How does a small helical protein grip a surface that mixes greasy side chains with charged ones? Burying a nonpolar patch is favorable, but any polar group that loses its water along the way needs a new partner. Our target, a bacterial nuclear transport factor 2 family protein, presents such a mixture across a helix, strands and loops.

Target: MTANTGDFSSIDAIIAAVYDGISGPPGRKRDWEWERSLFYPGARLIPTSKPGKSGDLAPQMLDLDGFIARVEPYFAENGFYEKEVARRVEQFGQIAHVWSTYESRHNPDDPEPFMRGINSIQLFNDGRRWWIVSIYWQQESDVDPISEKYLPTAR

Starting binder, 88 residues: QPMTRAEIRRLVRRVVRRHRPQLARALRNSNDSDLRDVVDDLFFMMFNIDLDDFSDDDLSFLMSEVRADLANDDDDDDDRRRRRRRRR

Predicted starting complex, target first:
Amino acid sequence: MTANTGDFSSIDAIIAAVYDGISGPPGRKRDWEWERSLFYPGARLIPTSKPGKSGDLAPQMLDLDGFIARVEPYFAENGFYEKEVARRVEQFGQIAHVWSTYESRHNPDDPEPFMRGINSIQLFNDGRRWWIVSIYWQQESDVDPISEKYLPTAR
Amino acid sequence: QPMTRAEIRRLVRRVVRRHRPQLARALRNSNDSDLRDVVDDLFFMMFNIDLDDFSDDDLSFLMSEVRADLANDDDDDDDRRRRRRRRR
Repeated sequence: MTANTGDFSSIDAIIAAVYDGISGPPGRKRDWEWERSLFYPGARLIPTSKPGKSGDLAPQMLDLDGFIARVEPYFAENGFYEKEVARRVEQFGQIAHVWSTYESRHNPDDPEPFMRGINSIQLFNDGRRWWIVSIYWQQESDVDPISEKYLPTAR
Repeated sequence: QPMTRAEIRRLVRRVVRRHRPQLARALRNSNDSDLRDVVDDLFFMMFNIDLDDFSDDDLSFLMSEVRADLANDDDDDDDRRRRRRRRR
């Protein structure tokens, strides 16, 4: 039994786990073994560059270790709390796609996020649980504001 | 299309405004490569930008803007806005 004892039989559960796994106060070491257990072997984390970046645009094809290396220096100095605020799901058999709108805050009580964006998350169910196959994402920019249809309904 | 110098300056202001203590510490304690590494980490986390994707000229401009903003002890745009009409 791994240290990961979560029940990932639902899409809700694995999505909540991935956001929780990267959240924490400044200097908190994340449980990267827990985080790894959410991802299918060979899974990719793929940030994309905003329009207007110089040079050729390309996604960055990271594995989990590559992602960890890029984020740990930031987490060492800063709080980072990321949560989902809206979701669209398509599911067929053992595959699912989650279009997940996220917000990121330095402190959980900040009234506004310092950034937000969209995670395109591919999931696979092996008959016992869901696995993350890839997370492909872009942060909102002045050039590409998030469409209202991907934001929470105002009420 | 490449990011304009005005856009780069805007991003730099956002980074320095939020992370001035960390950036000032990097500048004081190390050579230019340590400051660049910190800026690279911040640009990745805040904007999904890898500094290696800039041309050498634009990166040089970006780093000069970071240094200029840090050297400018304009300490509180937020405080100044809240204190409207106050003088130093």

Every structure here, and every gain, loss or tie, is computed rather than measured. Mutations are always in the binder, and each mutant is compared with the parent, the best design so far.

F44D+F54L is predicted to be a strongly affinity-reducing change. In the parent, F44 of helix 2 rests against target P47 and R70, while loop residue F54 has no lasting contact. The mutant cannot be placed reliably, plausibly because a small carboxylate cannot replace a ring on nonpolar surface.

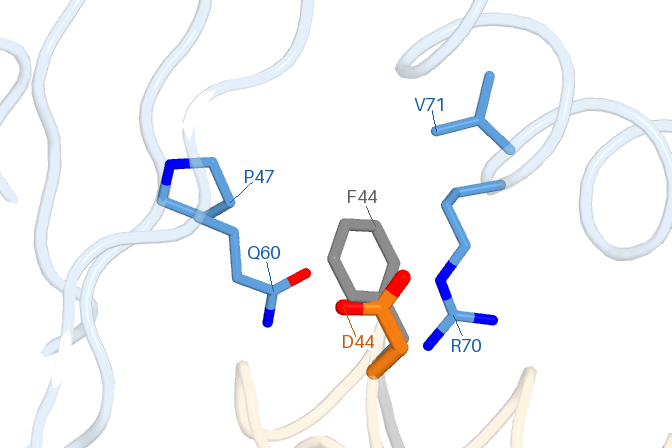
F44D, laid onto the parent's pose near target P47, Q60, R70 and V71, with the old side chain gray, the new one orange and target residues blue. Throughout, dashed lines are the polar contacts of just the one model drawn; the description keeps to bonds found in a majority of the models.

It seems from the model that R18H+M46V binds more strongly, so it becomes the parent. In helix 1, R18 hydrogen-bonds to target H106; H18 instead leans on target F114, perhaps a good match of rings. Binder H19 trades its bond to target N78 for one to H106, and binder Q22 picks up N78. Position 46 in helix 2 only grazes the target either way. Neither mutation can claim the gain alone.

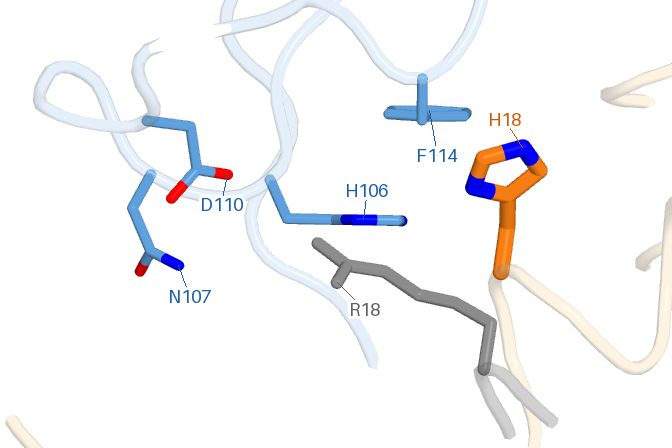
R18H beside target H106, N107, D110 and F114.

In silico, the affinity of M3L+D50P is on par with the parent's, which stays. Both sit in loops. L3 meets target K50, where methionine skimmed P51 and G52. Proline gives up the salt bridge from binder D50 to target R70 and touches target Q60, suggesting that this charge pair is replaceable.

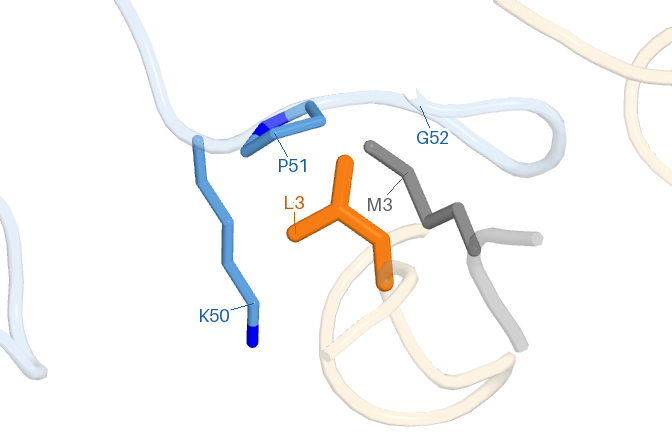
M3L near target K50, P51 and G52.

Q1G+V38T is a keeper, predicted to bind better. The terminal residue merely brushes the target before and after, and position 38 in helix 2 makes no stable contact. The contacts do not explain this gain.

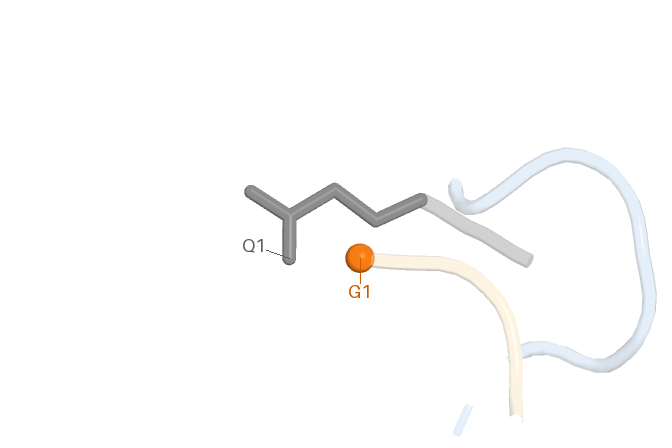
Q1G, with the old binder laid onto the new pose and no target residue near enough to draw.

With R14N+F54M, predicted affinity is preserved and the parent stands. Helix 1 loses the hydrogen bond from R14 to the backbone of target F114, and position 54 loses its backbone bond to target K53. A new backbone bond from binder G1 to target D56 may compensate.

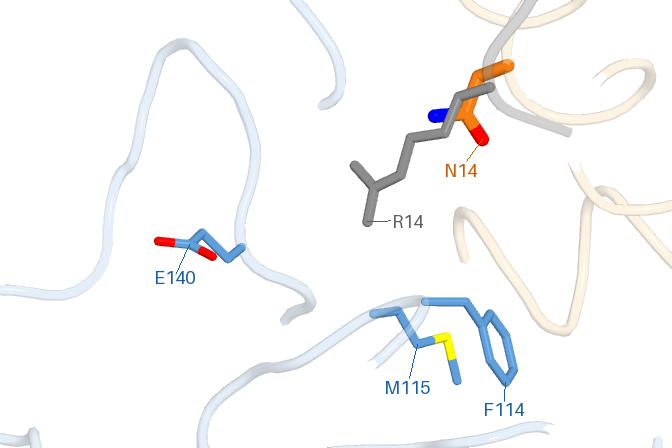
R14N near target F114, M115 and E140.

The thing to know about H19S+F44Q is that it greatly weakens the modelled interaction. Binder H19 both hydrogen-bonds to and nestles against target Y74 and H106, and F44 covers target P47. With both rings replaced by polar groups, no trustworthy pose emerges; either loss could be responsible.

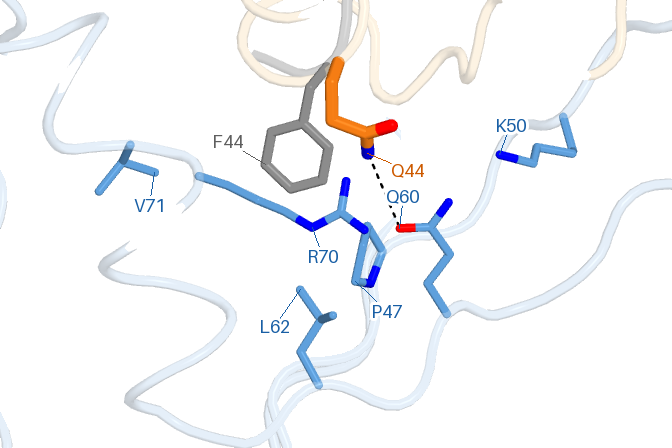
F44Q among target P47, K50, Q60, L62, R70 and V71.

For the complex, M45I+D50E is computed to be affinity-neutral and is set aside. M45 in helix 2 reaches target V71, Y74, F75 and F80. The branched isoleucine exchanges the two phenylalanines for target M115 and keeps the backbone bond to target Q139, while E50 retains the salt bridge to R70. Both swaps conserve the chemistry, which probably explains the tie.

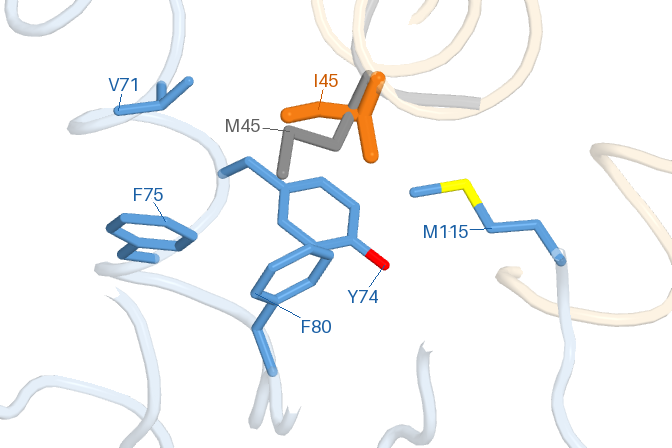
M45I among target V71, Y74, F75, F80 and M115.

P2D+E7W appears to bind about as strongly as the parent in the model, and is not kept. Near the terminus, position 2 loses only glancing contacts. In helix 1, tryptophan replaces a salt bridge to target K50 with packing against target P51, G52 and V143, perhaps an even trade.

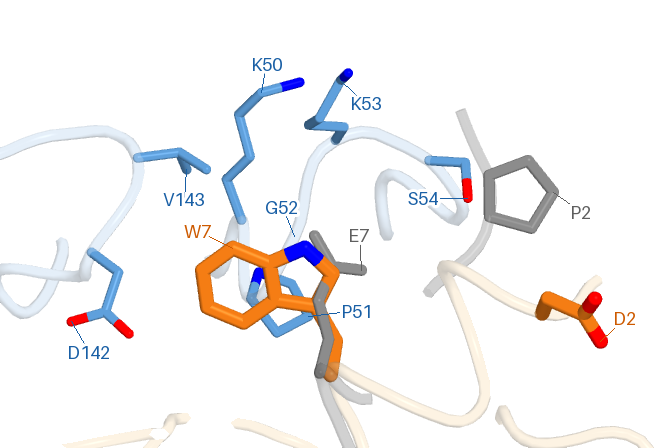
E7W and P2D by target K50 to S54, D142 and V143.

The computed affinity of H18D+S30G declines relative to the parent. Aspartate scarcely reaches target F114, and a carboxylate is a poor partner for an aromatic face. Binder N48 also loses its hold on target T48. Loop position 30 makes no steady contact, although glycine could loosen the fold.

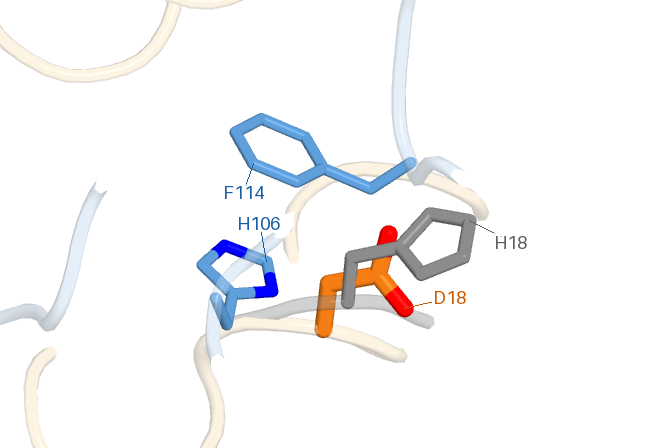
H18D beside target H106 and F114.

D50N+F54L is predicted to bind better and becomes the parent. Neutral N50 hydrogen-bonds to both target Q60 and R70 in place of the salt bridge, while L54 gives up the backbone bond to target K53. Binder D40 adds a backbone bond to R70, and F44 now touches Q60. An amide can both donate and accept, which may suit this spot, though the leucine's share is unknown.

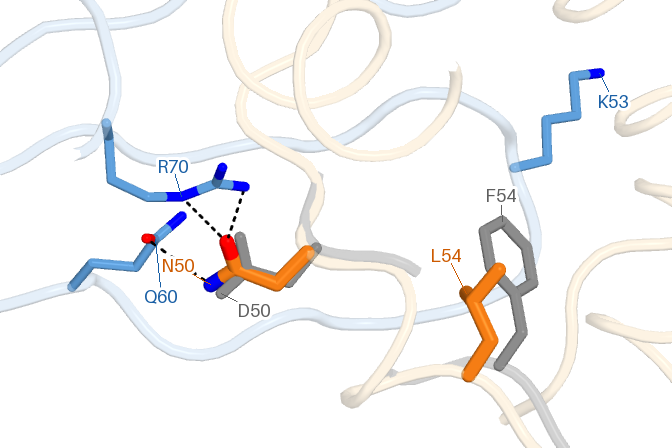
D50N and F54L with target K53, Q60 and R70.

Where S33A+L42A is made, modelled affinity holds level, so the parent stays. Both lie in helix 2, with position 33 out of contact. Alanine at 42 largely withdraws from target Y74, but binder D41 now lies against that ring, possibly covering the loss.

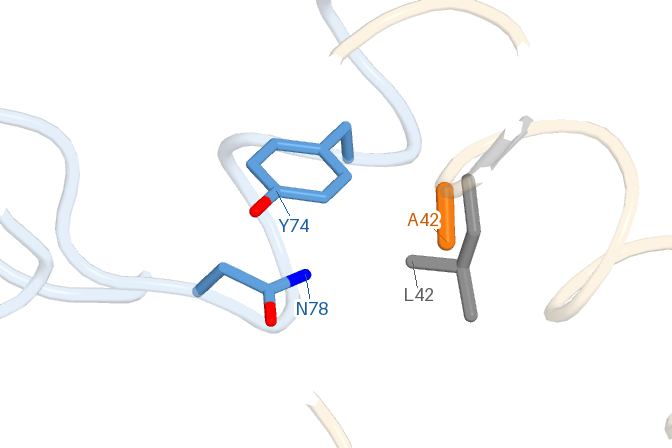
L42A near target Y74 and N78.

E7Q+R14A weakens the predicted interaction. In the current parent, E7 touches target G52 and bonds to the K53 backbone; glutamine barely reaches either. Alanine removes the bond to the backbone of target F114. Each position changed earlier in a tied mutant, so the cost may come from loosening both helix 1 contacts together.

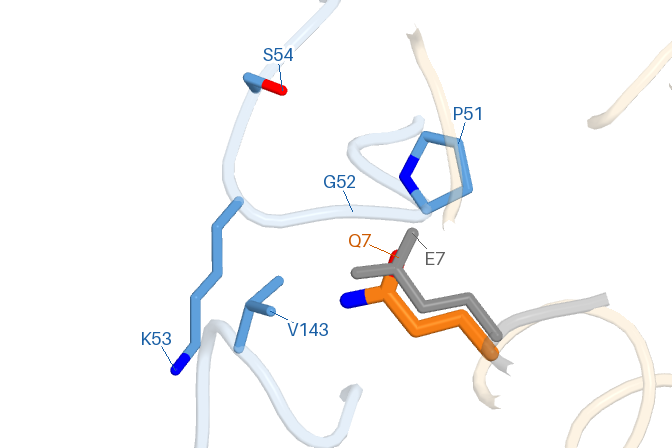
E7Q alongside target P51 to S54 and V143.

L42A+F44W is an affinity-neutral change by prediction and is not carried forward. Tryptophan leaves target P47, extends to L62, F67 and V71, and hydrogen-bonds to Q60, while A42 again retreats from Y74. Since L42A also appeared in an earlier tie, position 44 seems to accept a larger aromatic without benefiting.

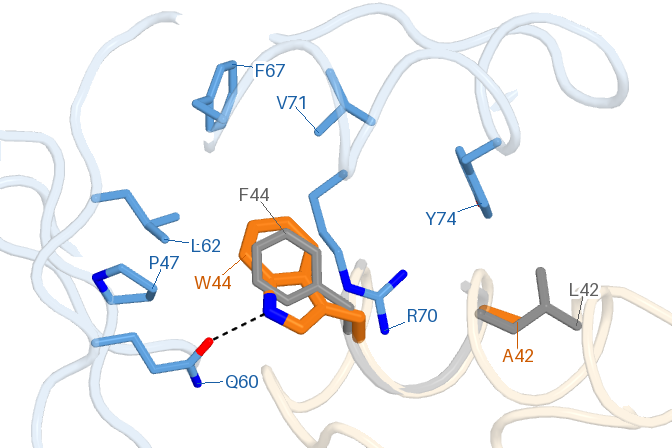
F44W and L42A with target P47, Q60, L62, F67, R70, V71 and Y74.

The model suggests that R25V+I49A binds less strongly than the parent. Valine in helix 1 cannot form the salt bridge to target E77, and alanine in the loop is too short to fill the space against target P51 and L57. Either loss, or both, could account for the decline.

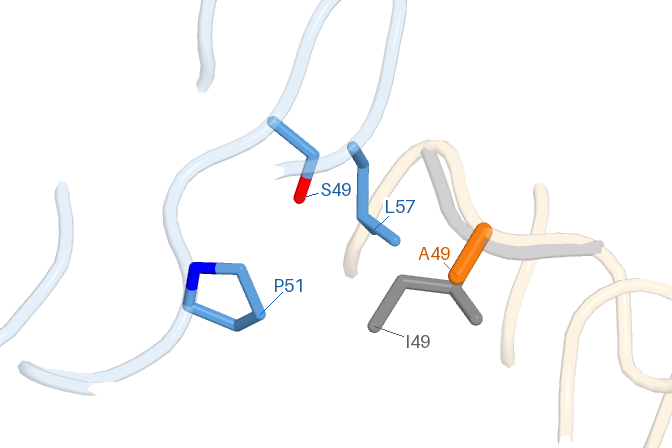
I49A near target S49, P51 and L57.

In silico, affinity falls for H18I+H19Q. I18 still contacts target F114. Q19 hydrogen-bonds to target Y74, N78 and H106, but lacks the histidine's packing against Y74 and H106. Flat rings may matter more here than an added hydrogen bond, though we cannot separate the two mutations.

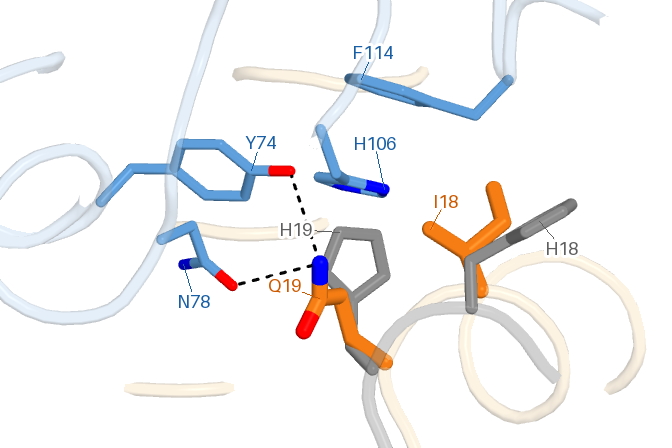
H19Q and H18I with target Y74, N78, H106 and F114.

R25N+F44D is one to drop, predicted to bind far worse. It removes the arginine that pairs with target E77 and the ring lying against target P47, Q60 and R70, and no dependable pose remains. The mutant carrying R25V suffered less, whereas every mutant with D or Q at 44 collapses, which points to the lost ring.

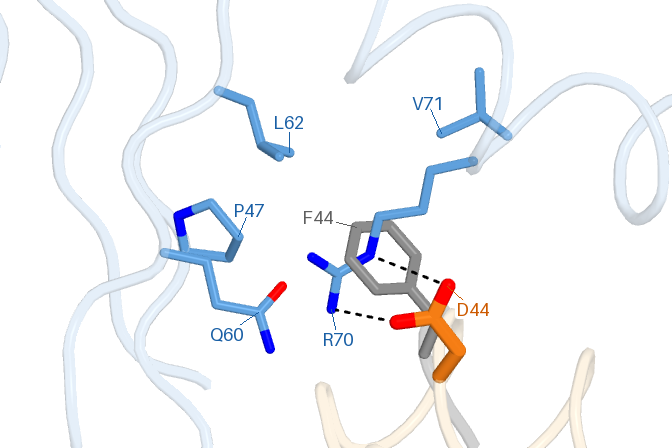
F44D among target P47, Q60, L62, R70 and V71.

The best design carries Q1G+R18H+V38T+M46V+D50N+F54L. It is predicted to bind far better than the start, with a confidently modelled interface.

Final binder: GPMTRAEIRRLVRRVVRHHRPQLARALRNSNDSDLRDTVDDLFFMVFNINLDDLSDDDLSFLMSEVRADLANDDDDDDDRRRRRRRRR

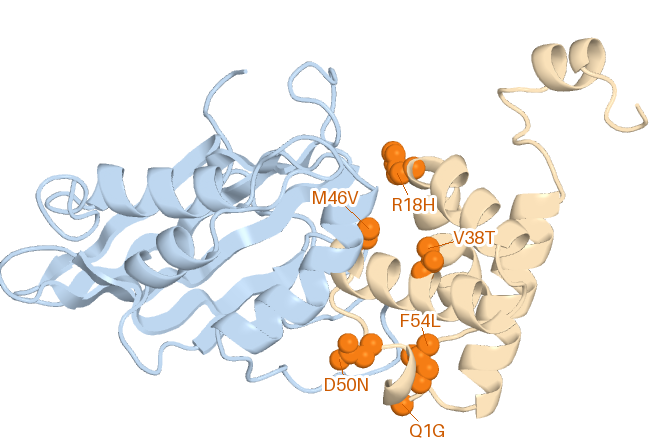
The final complex, with the target pale blue, the binder pale orange and side chains that differ from the start as orange spheres.

What does this target want? The predictions favor a nonpolar center on binder helix 2: an aromatic at 44, near target R70, and methionine or isoleucine at 45, against target V71 and Y74. On helix 1 they favor histidines at 18 and 19, facing target F114, Y74 and H106. Around these, the best design pairs binder R25 with target E77 and binder D40 and D41 with target R70, sets I49 against target P51 and L57, and uses an amide at 50 to link target Q60 and R70. Position 42 seems to tolerate a small side chain.

Because the mutations come in pairs, these preferences remain inferences. The predictions argue most firmly against aspartate or glutamine at 44, and more tentatively against an acid at 18, losing the ring at 19, or trimming outer contacts together, as at 7 and 14 or 25 and 49.